# Reshaping a minibinder against an electron transfer flavoprotein domain

The surface this binder covers has an exposed strand running through its middle. Helices flank the strand, offering greasy side chains on one side and a cluster of charges on the other. The target is an electron transfer flavoprotein alpha/beta-subunit N-terminal domain-containing protein from an Acidimicrobiaceae bacterium, and the binder is a 94-residue miniprotein.

Target sequence: MEITWDVIDSHAYQFRNIGVKADTSVLVLGDRSSEPSIRDVARLALQSIGAPVVEVLSTAAFSGETQYENFTTELVSSCFSSSDYVIDCTIEKLTRNLDLDSIERSGTQIFVEGENTWIPVGETAKHR

Starting binder: MKPVFIIIVRDPTEKAQELLRKILKKIEEDGDVIVLEGPITDEQIDKLMDILENAKSREEAVEQLSELFPDMTKEEIEEIVDKYDRIFKNFKPN

Predicted structure:
């Protein structure tokens, strides 16, 4: 919840390690019920690197409805070919419901929040 | 209550605006999203949704959003209200 320079530097270090640079475009996904501090830490860390950031905020955390799932899949899929990285801060991990093959063909890399770390969306027990 | 997507560019550098344009092009123009640029706070986003959900008329929503975002033009505010109404049918014409 509390954002400190140490927390920002830690997340910036992680983003640099996965390849984020000042010319790297990044999309940050969030929802209304996700912790704002996680989105802010990601944004501030990316700003400290100089990477351009667009945030996409879903209001669906209020409903969790099936129609939300269909709508978000089209929006998120349309967004991914436009950025180099996607940083998923949503509580429901919105990117878990996506066609990852289509996203990987675009060259976009997707990371999800995992308790102060950023984990590739397709990596659970395997290494690339 | 139907979900709304808000696209936010808090630091509108030239590269960030280019990314925004690429995203919007792919969503198609009726893509049911609200776009905010500039130093937008999460409190403003919460109030935006509260106003849109609870306003009793289009005119009330426009008035309240104009107070919330004093740097936006009336045309920009009206576009937000009309997009929300189209998406969710929350403002009945009669």
């Amino acid at each position: 919840m509390e954002i400190t320079w140490d927390v920002i530097d830690s997340h910036a270090y992680q983003f640099r390690n996965i390849g984020v640079k000042a010319d790297t475009s990044v999309l940050v996904l969030g929802d209304r019920s996700s912790e704002p501090s996680i989105r802010d830490v990601a944004r501030l860390a990316l700003q400290s690197i100089g990477a351009p950031v667009v945030e996409v905020l879903s209001t669906a955390a209020f409903s969790g409805e099936t129609q939300y799932e269909n709508f978000t899949t089209e929006l998120v899929s349309s967004c991914f070919s436009s950025s180099d990285y996607v940083i998923d801060c949503t509580i429901e991990k919105l990117t878990r419901n996506l066609d990852l093959d289509s996203i990987e063909r675009s060259g976009t890399q997707i990371f999800v929040e995992g308790e102060n770390t950023w984990i590739p969306v397709g990596e659970t027990a395997k290494h690339r | 209550m139907k979900p709304v997507f808000i696209i936010i560019v808090r630091d509108p550098t030239e590269k960030a605006q280019e990314l925004l344009r690429k995203i919007l092009k792919k969503i198609e123009e009726d893509g049911d999203v609200i776009v905010l640029e500039g130093p937008i706070t999460d409190e403003q986003i919460d109030k935006l949704m509260d106003i849109l959900e609870n306003a009793k008329s289009r005119e009330e929503a426009v008035e309240q959003l104009s107070e919330l975002f004093p740097d936006m033009t009336k045309e920009e505010i009206e576009e937000i209200v009309d997009k929300y109404d189209r998406i969710f049918k929350n403002f009945k014409p009669n």

At the start, binder residues Val4, Ile6 and Ile8 pair their backbones with target Thr59, Leu57 and Glu55. The binder's first helix lies over target Val54 and Ser82, while its second faces target Arg32 and Arg39.

All structures here are computed, as is every verdict on whether a swap helps binding, hurts it or leaves it alone. Each mutant is built on and compared with the current lead, the best design up to that point. Swaps are always in the binder.

1. Swapping Asp11 to Ser and Ile23 to Met is predicted to destabilize the complex. Position 11 only grazes target Gln47 either way. Met23 keeps the isoleucine's contacts with target Leu27, Val54 and Ser82 and adds Cys79, so the contacts offer no clear reason for the decline.

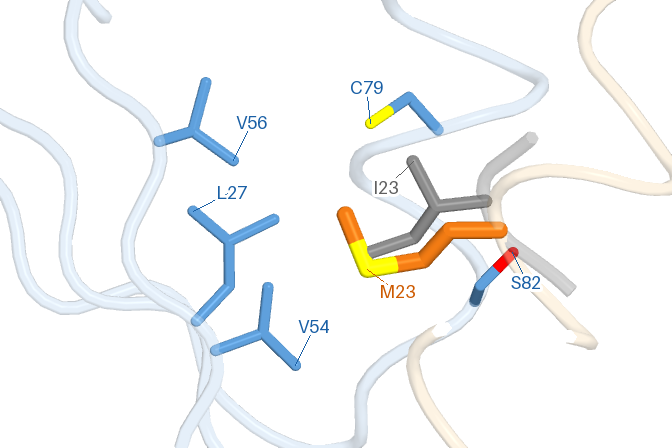
Ile23 to Met near target Leu27, Val54, Cys79 and Ser82, with the old side chain in gray, the new one in orange and target residues in blue. The close-ups each come from a single predicted structure, whose polar contacts are dashed; the description keeps to bonds found in a majority of the models.

2. With Arg10 to Asn, Lys15 to Met, Ala16 to Phe and Met49 to Gln, the mutant is expected to be a far weaker binder. The model cannot place it reliably, so its new contacts are unknown. Arg10 had formed a salt bridge with target Glu55, which a short, neutral asparagine cannot reproduce, though any of the swaps could be responsible.

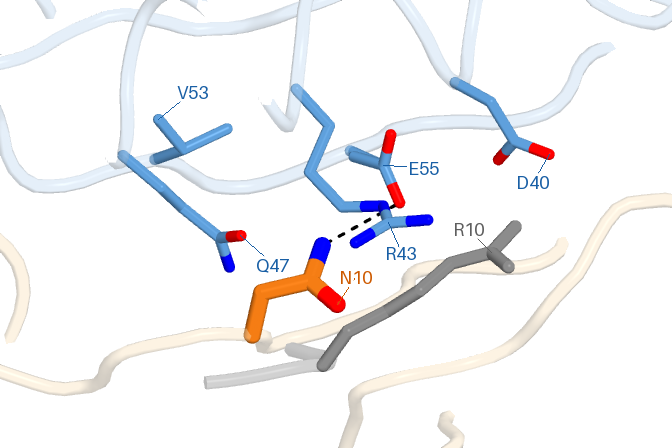
Arg10 to Asn, with target Asp40, Arg43, Gln47 and Glu55.

3. The next mutant carries Val4 to Leu, Lys15 to Ala, Glu29 to Asp and Met49 to Leu, and predicted stability is essentially unchanged. Leu4 keeps the backbone hydrogen bonds to target Thr59 and now leans on it too, while Leu49 adds contact with target Arg32. Ala15 still touches target Pro52, and position 29 stays out of the interface. The starting design remains the current lead.

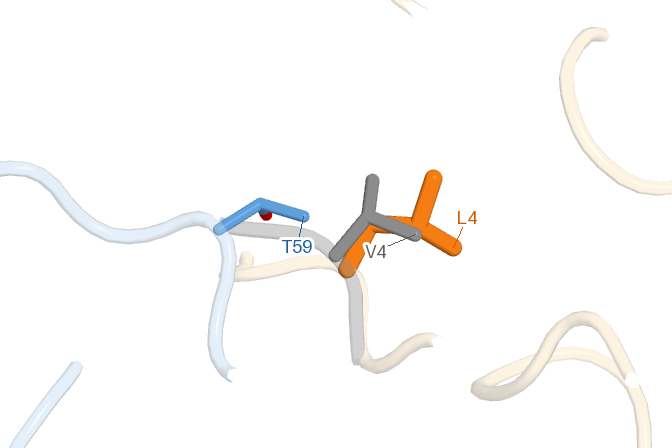
Val4 to Leu beside target Thr59.

4. Met1 to Ile, Arg10 to Gln, Ala16 to Leu and Asp42 to Glu together give what is expected to be a weaker binder. Gln10 makes no lasting contact, so the bridge to target Glu55 disappears. Glu42 still pairs with target Arg39, but its longer side chain brings negative charge near Glu55. These costs may outweigh Leu16's closer fit against target Pro52, Val53 and Val54.

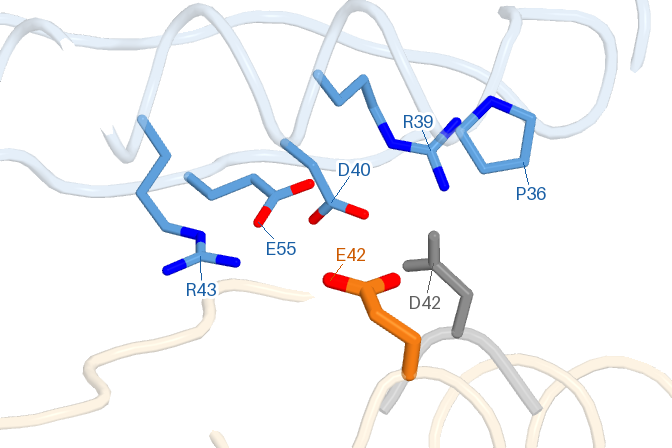
Asp42 to Glu among target Pro36, Arg39, Asp40 and Glu55.

5. Changing Thr13 to Gln and Asp42 to Pro is predicted to destabilize the complex. Position 13 stays clear of the target. Pro42 rests against target Pro36 but has no charge to offer Arg39, making the lost salt bridge a plausible cause. Binder Phe5 also slips off target Phe71.

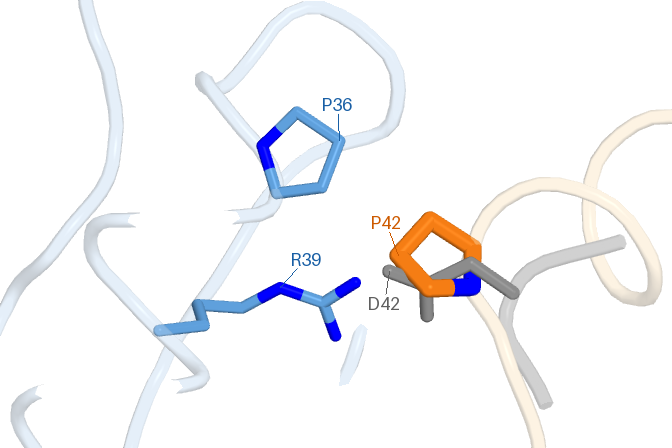
Asp42 to Pro next to target Pro36 and Arg39.

6. A mutant combining Ile7 to Thr, Arg10 to Lys, Asp32 to Leu and Asp50 to Ala is expected to bind more weakly. Thr7 makes a backbone hydrogen bond to target Glu55, but Lys10 finds no stable partner, and neither do Leu32 and Ala50. Positive charge alone may be insufficient at position 10, where arginine offers more reach and a broad hydrogen-bonding tip.

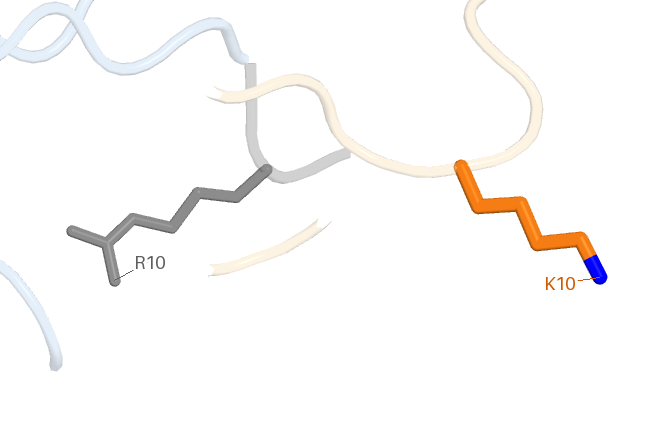
Arg10 to Lys, with the old binder laid onto the new pose and no target residue near enough to draw.

7. Ile8 to Ser, Arg10 to Ile, Lys15 to Thr and Asp42 to Leu are predicted to destabilize the complex severely. Ser8 keeps the strand pairing but no longer covers target Leu57. Ile10 and Leu42 both touch the target, yet give up the salt bridges to Glu55 and Arg39. The mutant puts a polar group by a greasy residue and greasy groups among charges, probably a poor trade on both counts.

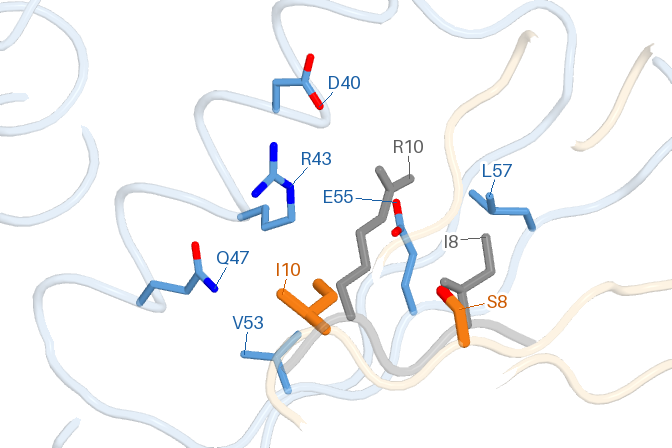
Arg10 to Ile and Ile8 to Ser, with target Arg43, Gln47, Val53, Glu55 and Leu57.

8. A weaker binder is expected from Phe5 to Met with Arg10 to Leu. The phenylalanine ring had sat against target Ser58 and Phe71, whereas the flexible methionine merely skims the strand. Leu10 loses hold of the target, so either swap could explain the result.

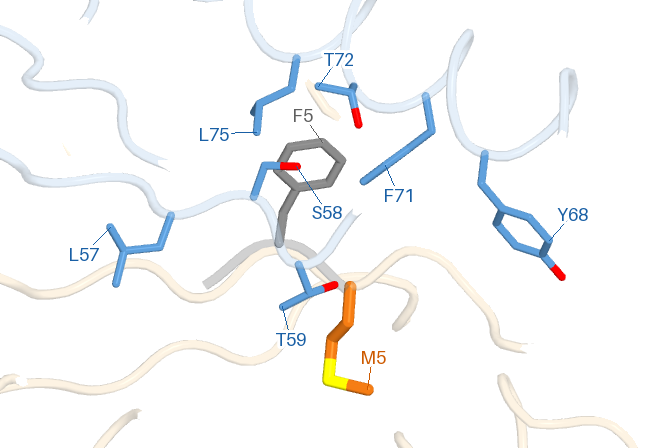
Phe5 to Met near target Leu57, Ser58, Thr59 and Phe71.

9. Pairing Ile7 to Tyr with Lys15 to Phe is predicted to destabilize the complex sharply. No trustworthy bound arrangement emerges. Ile7 had lain just at the edge of target Val54 through Val56, and Lys15 against Pro52, so one or both rings may be too bulky for these spots.

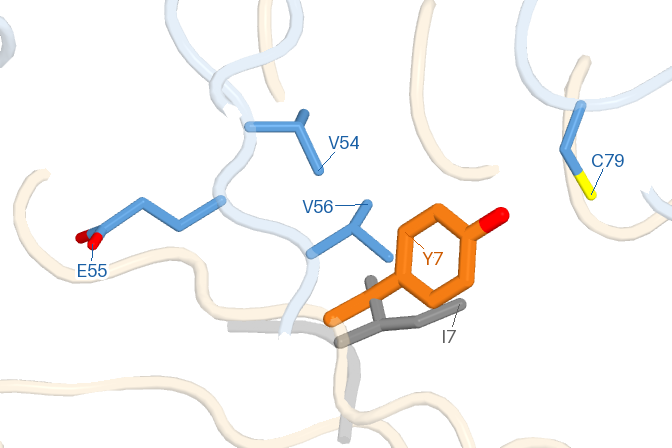
Ile7 to Tyr, with target Val54, Glu55, Val56 and Cys79.

10. Phe5 to Trp plus Ile7 to Arg is expected to make a much weaker binder. Trp5 spreads farther than phenylalanine, adding target Leu29, Val56 and Leu57. Arg7, however, presses on hydrophobic Val56 with no salt bridge to offset its charge. That mismatch could be the problem, so the tryptophan cannot be judged on its own.

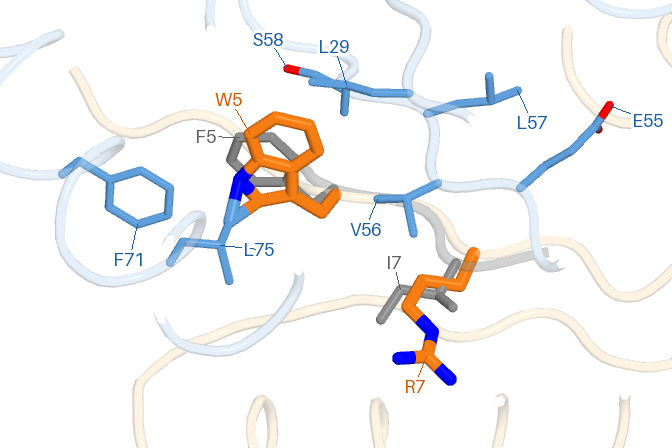
Phe5 to Trp and Ile7 to Arg, with target Leu29, Val56, Leu57, Ser58 and Phe71.

11. Here Ile8 to Glu, Ala16 to Glu, Lys22 to Asn and Ile27 to Met bring a large predicted destabilization. Glu8 loses both the backbone bond to target Glu55 and the contact with Leu57, and sets its charge beside that of Glu55. Glu16 gains a hydrogen bond to the target's Val53 backbone, while positions 22 and 27 keep their neighbors. The disrupted strand pairing looks the likeliest cause.

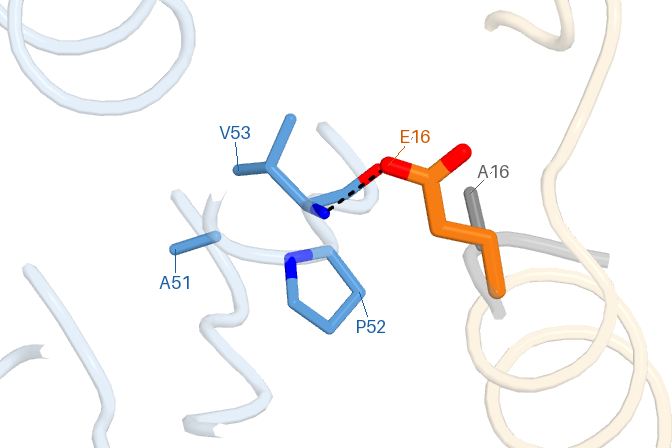
Ala16 to Glu beside target Ala51, Pro52 and Val53.

12. Swapping Pro3 to Val and Met49 to Leu is predicted to stabilize the complex. Proline had touched only target Ala60. Valine also reaches Ser58 and Tyr68 and hydrogen bonds through its backbone to Asn70, perhaps helped by the amide hydrogen that proline lacks. Leu49 again contacts target Arg32 and Thr59, as it did in the neutral third mutant, which hints that Val3 matters more. Both swaps go into the new current lead.

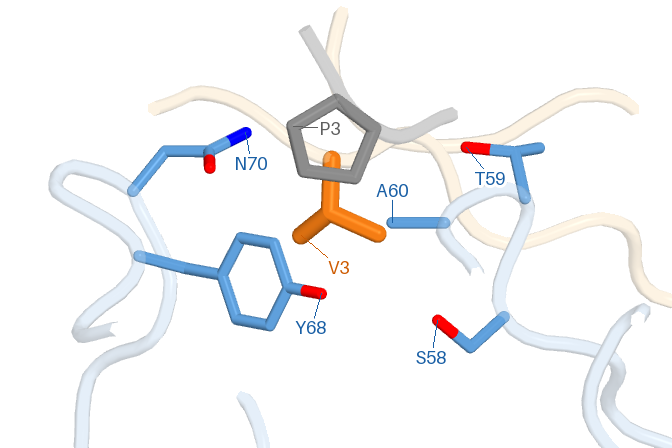
Pro3 to Val, with target Ser58, Ala60, Tyr68 and Asn70.

13. Ala16 to Ser, Gln17 to Leu, Asp30 to Lys and Glu43 to Lys yield what is expected to be a stronger binder. Asp30 had no regular partner, but Lys30 lies along target Glu74 and Leu75, forming a salt bridge with Glu74 and a hydrogen bond with Ser78. Ser16 settles against target Pro52, and binder Asp11 now pairs with target Arg43. Binder positions 17 and 43 make no lasting contact. Lys30 is the most visible gain, though untested alone, and all four swaps are carried forward.

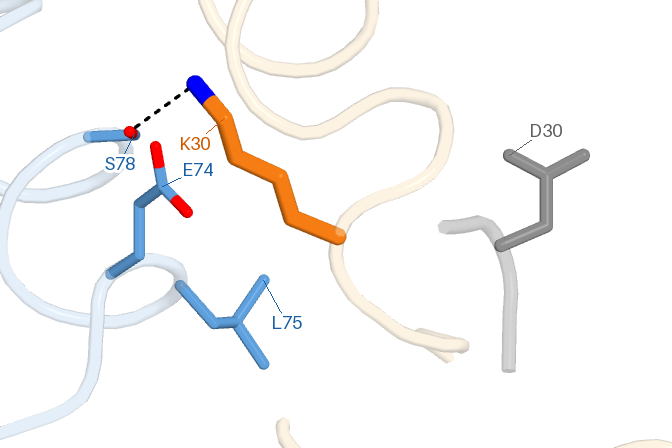
Asp30 to Lys near target Glu74, Leu75 and Ser78, with the old binder laid onto the new pose.

14. The set Ile6 to Val, Ile8 to Leu, Lys15 to Arg and Ile23 to Leu is predicted to destabilize the complex. The backbone hydrogen bonds survive, and Arg15 does what the lysine did. But Leu8 comes off target Leu57, and Leu23 keeps only Cys79, losing Val54 and Ser82. Side-chain shape seems to matter even when the chemistry is conserved.

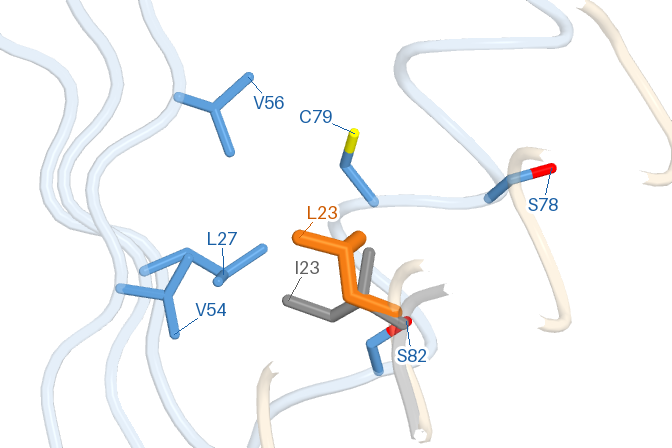
Ile23 to Leu, with target Leu27, Val54, Cys79 and Ser82.

15. With Ile7 to Leu, Leu20 to Asn, Lys30 to Ile and Glu53 to Gln, a far weaker binder is expected. Ile30 still touches target Glu74 but forfeits the salt bridge and the bond to Ser78, and Gln53 drops a salt bridge to target Arg32. Asn20 also puts a polar group near target Val54. Leu7's closer contact with target Val54 and Val56 apparently cannot compensate.

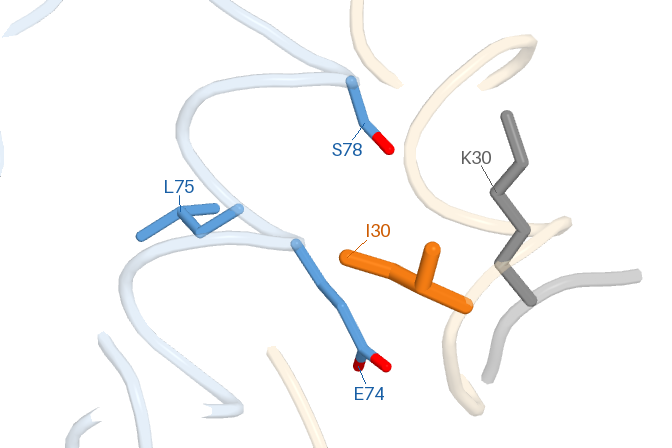
Lys30 to Ile by target Glu74, Leu75 and Ser78, with the old binder laid onto the new pose.

16. Met1 to Ser, Val4 to Leu, Leu19 to Phe and Val33 to Tyr are together predicted to stabilize the complex. Leu19 had touched target Ser25 and Val54, and the broader ring also covers Val26, Pro52, Val53 and Ser83. Tyr33 reaches target Leu75, Ser1 hydrogen bonds to target Asn70, and Leu4 preserves the pairing with Thr59. The rings plausibly bury surface that the smaller residues left open, though the credit is shared. This becomes the current lead.

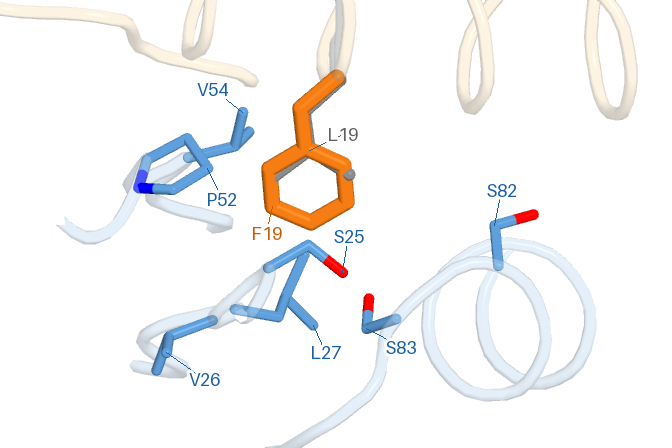
Leu19 to Phe over target Ser25, Val26, Pro52, Val54 and Ser83.

17. Val9 to Asp, Lys22 to Tyr, Ile23 to Val and Leu49 to Val leave the predicted stability about where it was. Asp9 stays on the fringe, and Val49 keeps the leucine's partners. Tyr22 loses a hydrogen bond to the target's Ser82 backbone and Val23 withdraws from Val54, while binder Phe19 gains target Leu27, perhaps making up the difference. The swaps are not kept.

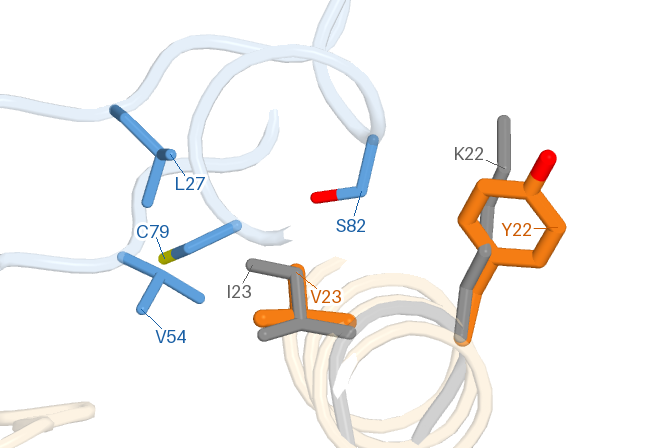
Ile23 to Val and Lys22 to Tyr, with target Leu27, Val54, Cys79 and Ser82.

18. Combining Phe19 to Leu, Asp32 to Glu, Asp42 to Arg and Leu49 to Arg is expected to give a weaker binder. Leu19 shrinks back to target Ser25 and Val54, and Glu32 changes little. Arg42 trades the salt bridge with target Arg39 for one with Asp40, while Arg49 leaves target Thr59 and brings positive charge near Arg39. Reduced packing and charge repulsion may both contribute.

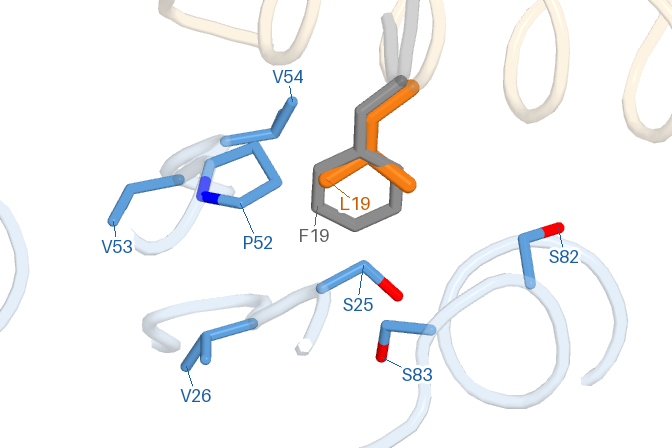
Phe19 to Leu, with target Ser25, Val26, Pro52, Val53, Val54 and Ser83.

The best design overall is mutant 16, which also inherits the swaps of mutants 12 and 13. It is expected to be a far stronger binder than the starting design, and its interface is modelled with confidence.

Final binder: SKVLFIIIVRDPTEKSLEFLRKILKKIEEKGDYIVLEGPITDKQIDKLLDILENAKSREEAVEQLSELFPDMTKEEIEEIVDKYDRIFKNFKPN

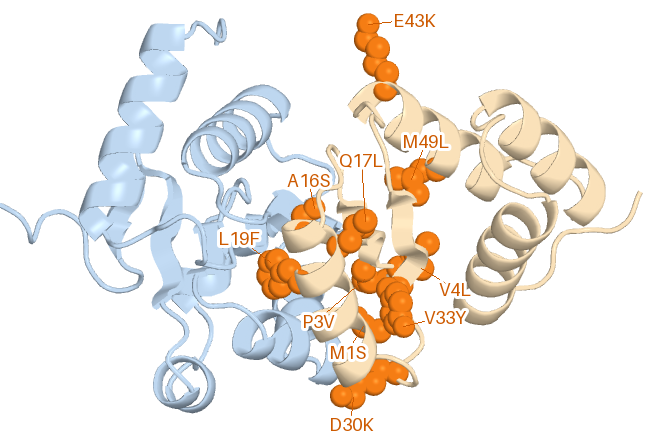
The final complex, with the target in pale blue, the binder in pale orange and side chains that differ from the start as orange spheres.

So what does this target want? Since swaps came in groups, preferences at single positions are inferences. The predictions favor an intact backbone pairing between binder positions 4, 6 and 8 and target Thr59, Leu57 and Glu55, with valine at 3, phenylalanine at 5 and isoleucine at 7 and 8. They also favor aromatic rings at 19, over target Pro52 and Val54, and at 33, beside target Leu75. An aliphatic residue suits position 49, next to target Thr59, and a branched one like isoleucine or valine suits 23.

Around that core, the favored designs match charges: binder Arg10 with target Glu55, Asp11 with Arg43, Lys30 with Glu74, Asp42 with Arg39 and Glu53 with Arg32. Every mutant that replaces Arg10, Asp42 or Ile7 is predicted to bind more weakly. The predictions also argue against polar side chains at position 8, bulk or charge at 7, and extra positive charge near target Arg39.